Fitting an antibody to the surface of azurin

A protein surface of methionines, leucines, alanines and prolines, interspersed with polar groups, poses a chemical problem: a binder has to cover the nonpolar atoms without paying too much to strip water from the polar ones. Here that surface is formed by loops and helices of azurin, a bacterial copper protein that transfers electrons.

Target sequence: ACDVSIEGNDSMQFNTKSIVVDKTCKEFTINLKHTGKLPKAAMGHNVVVSKKSDESAVATDGMKAGLNNDYVKAGDERVIAHTSVIGGGETDSVTFDVSKLKEGEDYAFFCSFPGHWSIMKGTIELGS

Starting antibody Fv: VH: QVQLVQSGAEVKKPGASVKVSCKASGYTSDVLYIHWVRQAPGQGLEWMGYILINYGHTKYNEKFKGKATMTSDTSASTAYMELSSLRSDDTAVYYCARQVPLGTRTMDYWGQGTTVTVSS VL: DIVMTQSPSTLSASVGDRVTITCKASQSVLFMLAWYQQKPGKAPKLLISDADRLESGVPSRFSGSGSGTEFTLTISSLQPDDFATYFCQQYNLYPWTFGQGTKLEIK

Predicted complex (target, then binder):
Amino acid sequence: ACDVSIEGNDSMQFNTKSIVVDKTCKEFTINLKHTGKLPKAAMGHNVVVSKKSDESAVATDGMKAGLNNDYVKAGDERVIAHTSVIGGGETDSVTFDVSKLKEGEDYAFFCSFPGHWSIMKGTIELGS
Amino acid sequence: QVQLVQSGAEVKKPGASVKVSCKASGYTSDVLYIHWVRQAPGQGLEWMGYILINYGHTKYNEKFKGKATMTSDTSASTAYMELSSLRSDDTAVYYCARQVPLGTRTMDYWGQGTTVTVSS
Amino acid sequence: DIVMTQSPSTLSASVGDRVTITCKASQSVLFMLAWYQQKPGKAPKLLISDADRLESGVPSRFSGSGSGTEFTLTISSLQPDDFATYFCQQYNLYPWTFGQGTKLEIK
């Protein structure tokens, strides 16, 4: 399939550490659901996709950008895709062009909400 | 104007319990973290955990699980921390401090502290 | 747990001196480092957040720098009001942890 469903909760956990993108897909969709009850300002989650080597810098700049910018620096070209920040009971989706994932390069997904990215992260890669 | 006012000093015997309060006022957000930090006499600072005062959500430093219980009363805008099975090494000043999720992500305003003394 | 190590533990200085206090983290805390001032019998006061952001109402002679594992608090021209104990604190990972403190004394 050309989509995946990911859950984030009130314990600062994603329900997966790995996303595999079928390389026959032209576009890929990440569907995020917040299964908790806490508000966006307290326990918000997003999914941000970047090269693994950019993860720390993207997260750092995103934290400084603030909640009103979904904790993603405006115009950050290192970000392949990101959802908005959502609170408990909410959902959001993002679709990106699979051609943005290059073979031989390592990619990551993570939540850029302050304090979350060191725990709420994983790999995203093309399938064979 | 944010104010955090803590309950007064307590003197307790080993084995007793104590409940420290922290009343928050002068804030406009429904998202308010109240952190608890202890300082033993002549010692540094130790983070004990936080509570989201209007939601009752807590996170504890594992070191204090079983010793500390954090609760809140939303209608009184008050956080509580109860220390159980007190020992002499629980003697310390206990601070509450606020964290506002927008802007800085750390403790920008502190209560005056509550001294808990445990002696036989 | 991330161990925060301050140096020096005690620093003697005179009014007008430039002083520097260093904080090392046992692993990266990114920019998520705060500095507090504490006077005897008083609660800590937040001086600097995010490694280098001066809090409102804090005199401009205070500055912070660093990222990752090494951080510095600088007081450019020491005033009588600055004699206190200073703590660094990381808030990158739970549990939040403090340095052991640096006592700044009058020489």

Antibody residues are marked heavy or light, and all others belong to azurin. Numbering runs sequentially along each chain. Every structure and binding effect here is computed, not measured. Each trial is compared with the incumbent, the best design so far.

Trial 1. Heavy Tyr55, in CDR-H2, rests against the azurin loop residues Leu38 and Pro39. Is the heavy Tyr55Met variant worse at binding than the incumbent? Prediction: Yes, far worse, and the mutation is dropped. The variant cannot be placed reliably, so its contacts are unknown. A flexible methionine may be a poor substitute for a broad, flat ring.

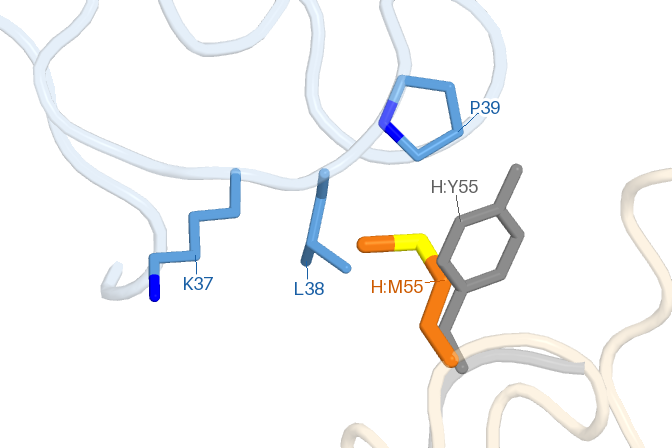
Heavy Tyr55Met overlaid on the incumbent's pose, with the old side chain gray, the new one orange, and azurin's Lys37, Leu38 and Pro39 blue. Here and below, any dashes link polar atoms that lie close in one sampled model; the text follows the consensus of the predictions, so the two can differ.

Trial 2. Heavy Arg105, in CDR-H3, touches the loop residue Pro114. Should heavy Arg105Lys take priority when choosing binders to make? Prediction: There is no particular reason, as binding is about the same, and arginine stays. Lysine also reaches Pro114, suggesting that either long, positively charged side chain can supply this contact.

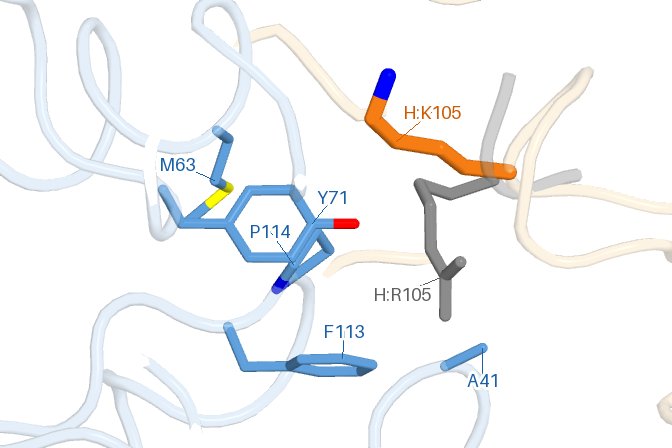
Heavy Arg105Lys with azurin's Ala41, Met63, Tyr71, Phe113 and Pro114.

Trial 3. Heavy His57, in CDR-H2, lies against Leu38. What happens to binding if you introduce heavy His57Tyr? Prediction: Binding decreases sharply, so histidine is kept. No dependable model of the complex emerges. The larger ring may crowd this spot, but there are no trustworthy contacts to confirm that.

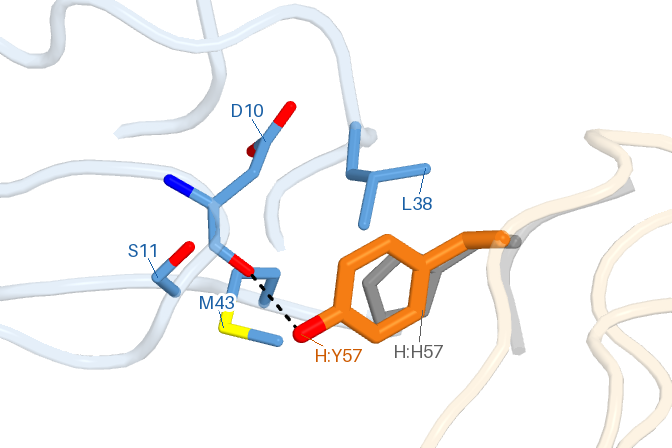
Heavy His57Tyr with azurin's Asp10, Ser11, Leu38 and Met43.

Trial 4. Does heavy Tyr55Ile, which replaces the ring against Leu38 and Pro39, strengthen binding? Prediction: No, binding gets much weaker, and tyrosine stays. How this variant sits on azurin is uncertain. Since isoleucine and methionine both fare badly, hydrophobicity alone appears insufficient at this position.

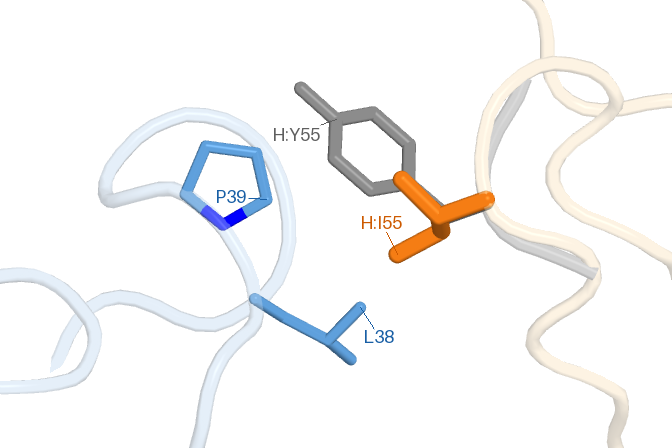
Heavy Tyr55Ile overlaid on the incumbent's pose, beside azurin's Leu38 and Pro39.

Trial 5. Light Phe31, in CDR-L1, covers Thr60, Met63 and Lys64 on an azurin helix. Were the antibody to carry light Phe31His, how would it fare? Prediction: Likely on par with the incumbent, which stands. Histidine only grazes Thr60. That so much contact can go at little cost suggests the phenyl ring gains little from its fit here.

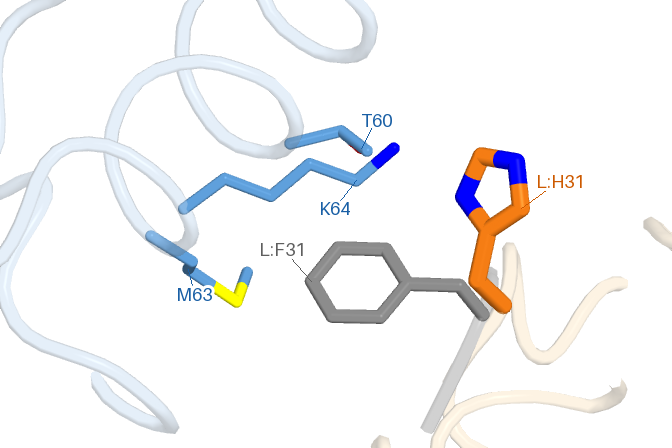
Light Phe31His with azurin's Thr60, Met63 and Lys64.

Trial 6. Light Tyr94, in CDR-L3, leans on the loop residue Met12. Does the light Tyr94Val variant bind less well than the incumbent? Prediction: Yes, it is worse, and is set aside. Valine makes no lasting contact, and the antibody shifts. Heavy Leu52 loses Ala42, heavy Lys59 loses Met12, and light Phe31 loses Lys64. Light Met32 now meets Trp117, and light Asn92 hydrogen-bonds to Ser118, apparently without making up the loss. Tyrosine's reach to Met12 probably helps steady the whole arrangement.

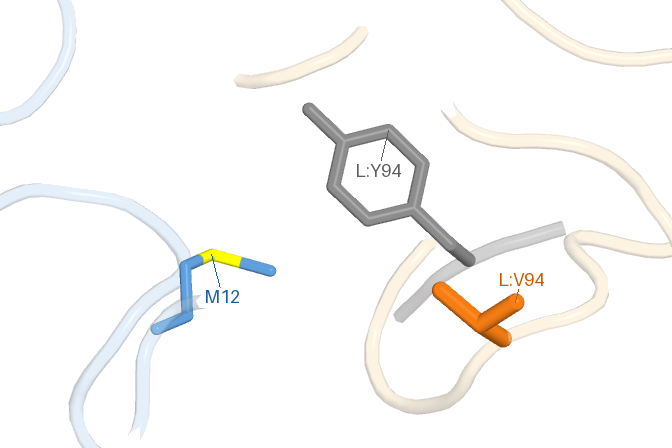
Light Tyr94Val with azurin's Met12.

Trial 7. Heavy Tyr33, in CDR-H1, presses on the helical residue Ala42 and hydrogen-bonds to its backbone. Should you prioritize heavy Tyr33Phe? Prediction: Yes, binding rises, and this variant becomes the incumbent. Phenylalanine keeps the Ala42 contact without the hydrogen bond. That bond plausibly fails to repay the cost of taking the hydroxyl out of water.

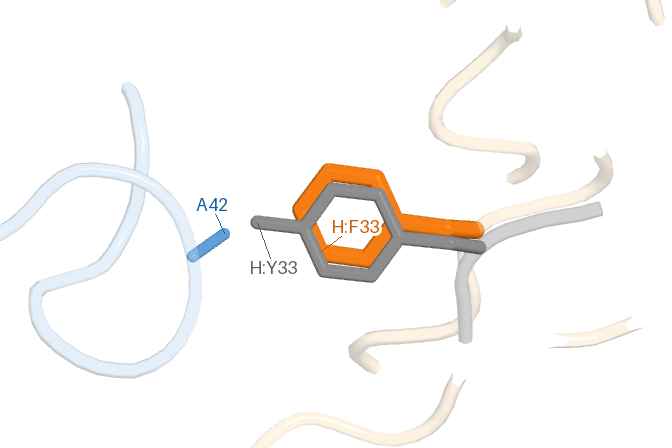
Heavy Tyr33Phe with azurin's Ala42.

Trial 8. Light Met32, in CDR-L1, contacts azurin's Met63. Suppose you introduce light Met32Leu: what happens to binding? Prediction: Binding increases, and the mutation joins heavy Tyr33Phe in the incumbent. Leucine touches the same residue, so the contacts alone do not explain the gain. Its shape may fit better, and with fewer rotatable bonds it may give up less freedom on binding.

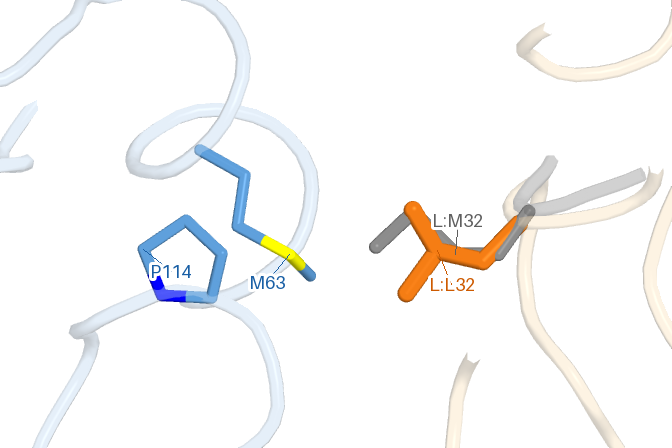
Light Met32Leu with azurin's Met63 and Pro114.

Trial 9. Light Phe31 still lies across Thr60, Met63 and Lys64. Does light Phe31Ile strengthen binding? Prediction: Yes, it does, and the mutation is carried forward. Isoleucine holds Thr60 and Lys64 but releases Met63. Neighboring light Leu30 picks up Ser56 and Met63, while heavy Arg105 regains a Pro114 contact that had lapsed. The smaller, still nonpolar side chain seems to let the loop settle against the helix.

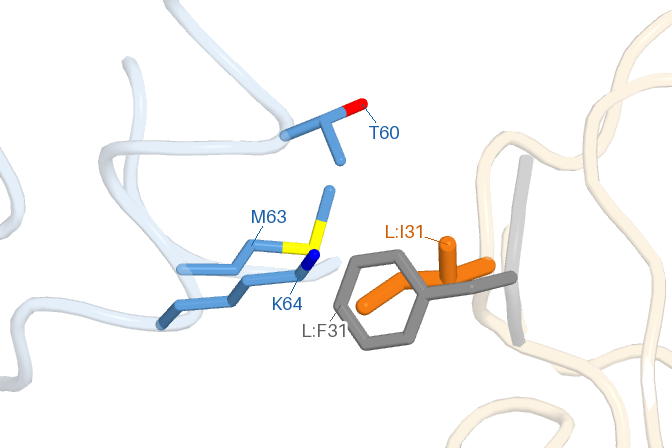
Light Phe31Ile with azurin's Thr60, Met63 and Lys64.

Trial 10. Heavy Tyr55Phe removes the hydroxyl from the ring touching Leu38 and Pro39. How would this variant fare against the incumbent? Prediction: Likely about equal, so tyrosine remains. Phenylalanine preserves both contacts, which implies that the ring does the work and the hydroxyl matters little.

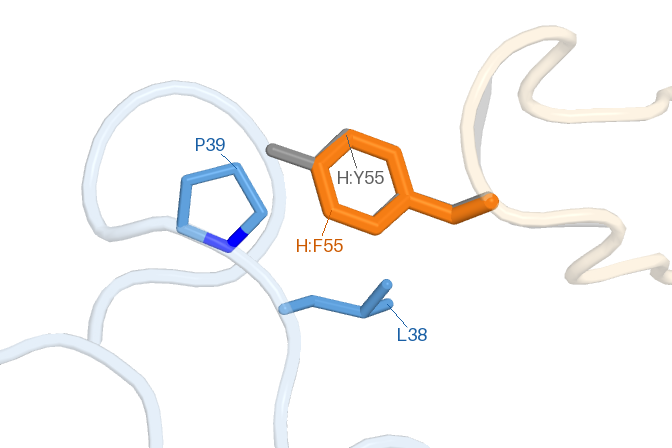
Heavy Tyr55Phe with azurin's Leu38 and Pro39.

Trial 11. Heavy Tyr55Trp enlarges the side chain that meets Leu38 and Pro39. Is this variant worse at binding than the incumbent? Prediction: No, they are comparable, and the incumbent is unchanged. Tryptophan rests on the same pair. The loop appears to accept different aromatic faces without rewarding extra size.

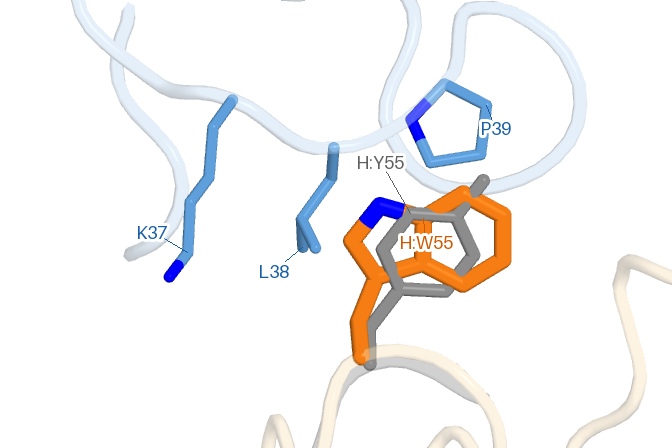
Heavy Tyr55Trp with azurin's Lys37, Leu38 and Pro39.

Trial 12. Light Leu30, in CDR-L1, spans from Ser56 and Met63 on the helix to Trp117 in a loop. Does light Leu30Ala deserve priority? Prediction: No, binding falls, and leucine is retained. Alanine reaches only Trp117, and light Ile31 trades Lys64 for Met63. A methyl group is probably too short to bridge helix and loop.

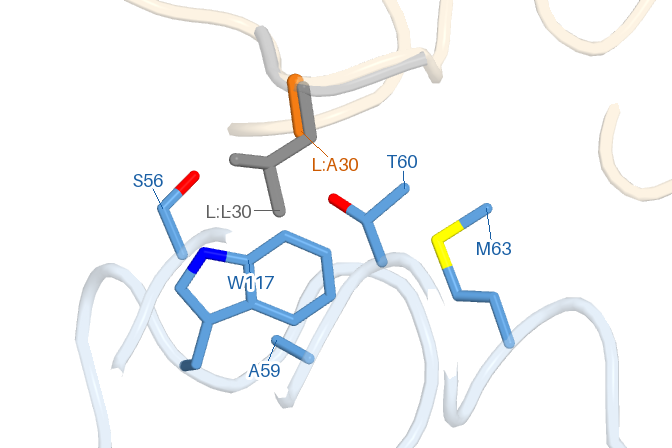
Light Leu30Ala with azurin's Ser56, Ala59, Thr60, Met63 and Trp117.

Trial 13. Heavy Leu102, in CDR-H3, touches Ala41 and Leu67. What does introducing heavy Leu102Gln do to binding? Prediction: Binding stays put, as does the incumbent. Glutamine merely brushes Leu67. Leucine's contacts here seem to contribute little, perhaps because the position remains partly exposed to water.

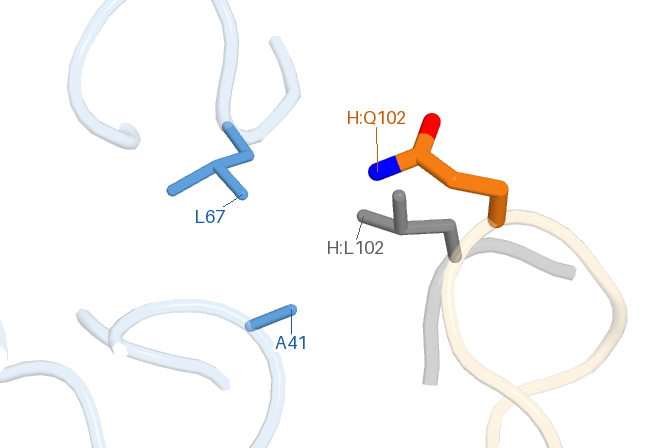
Heavy Leu102Gln with azurin's Ala41 and Leu67.

Trial 14. Light Leu32 sits against Met63. Does light Leu32Ile tighten binding? Prediction: No, binding becomes far weaker, so leucine stays. Isoleucine still contacts Met63, while light Ile31 gains that contact and light Leu30 loses it. These modest changes do not fully explain so large a drop. Branching next to the backbone, which leucine and methionine both lack, may disturb the fit of CDR-L1.

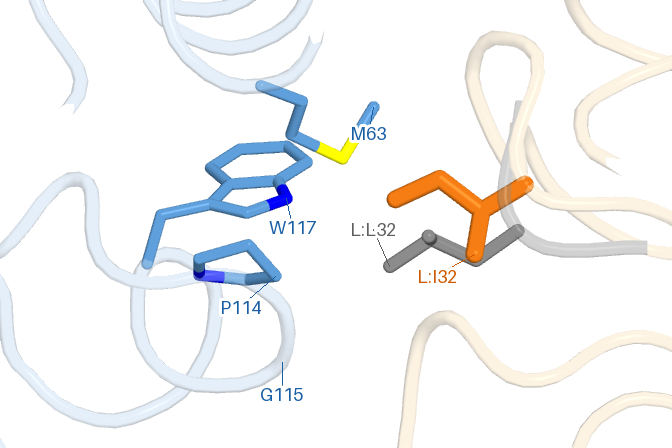
Light Leu32Ile with azurin's Met63, Pro114, Gly115 and Trp117.

Trial 15. Heavy Tyr55Arg swaps the ring on Leu38 and Pro39 for a charged side chain. How would an antibody carrying it compare? Prediction: Likely far worse than the incumbent, which keeps its place. The bound arrangement is too uncertain to read contacts from. Arginine lacks an aromatic ring, and its charge is presumably costly to bury against these nonpolar residues.

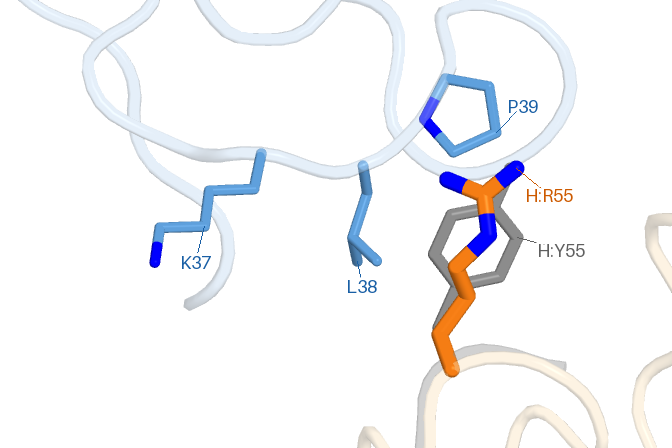
Heavy Tyr55Arg overlaid on the incumbent's pose, beside azurin's Lys37, Leu38 and Pro39.

The best design of the series combines heavy Tyr33Phe, light Met32Leu and light Phe31Ile. It is predicted to bind far better than the start, and its interface is modelled with confidence.

Final sequence: VH: QVQLVQSGAEVKKPGASVKVSCKASGYTSDVLFIHWVRQAPGQGLEWMGYILINYGHTKYNEKFKGKATMTSDTSASTAYMELSSLRSDDTAVYYCARQVPLGTRTMDYWGQGTTVTVSS VL: DIVMTQSPSTLSASVGDRVTITCKASQSVLILLAWYQQKPGKAPKLLISDADRLESGVPSRFSGSGSGTEFTLTISSLQPDDFATYFCQQYNLYPWTFGQGTKLEIK

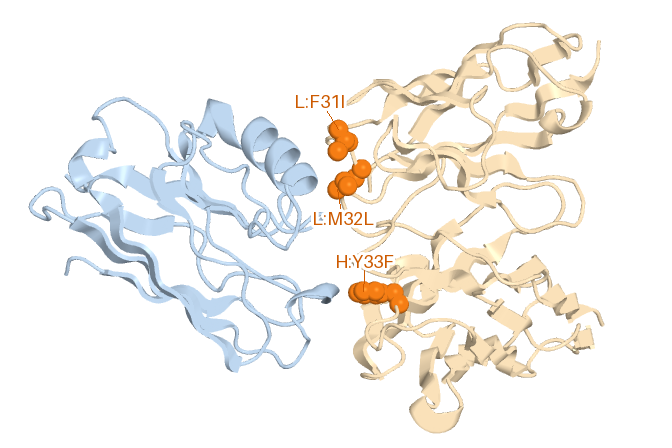
The final complex, with azurin pale blue, the antibody pale orange, and side chains that differ from the start as orange spheres.

Against this site, the predictions favor nonpolar side chains of well-matched shape. On the heavy chain, they call for an aromatic ring at position 55 over Leu38 and Pro39, where tyrosine, phenylalanine and tryptophan serve about equally. They prefer phenylalanine to tyrosine at heavy 33, against Ala42, and histidine to tyrosine at heavy 57, against Leu38.

On the light chain, they favor an aliphatic cluster along the helix: light Leu30 linking Ser56 and Met63 to Trp117, light Ile31 on Thr60 and Lys64, and light Leu32 on Met63. They also favor keeping light Tyr94 against Met12. CDR-H3 appears more forgiving, accepting glutamine at heavy 102 or lysine at heavy 105.

The changes predicted to hurt, and so best avoided, are replacing the ring at heavy 55 with methionine, isoleucine or arginine, enlarging heavy 57 to tyrosine, shortening light 30 or light 94, and placing beta-branched isoleucine at light 32.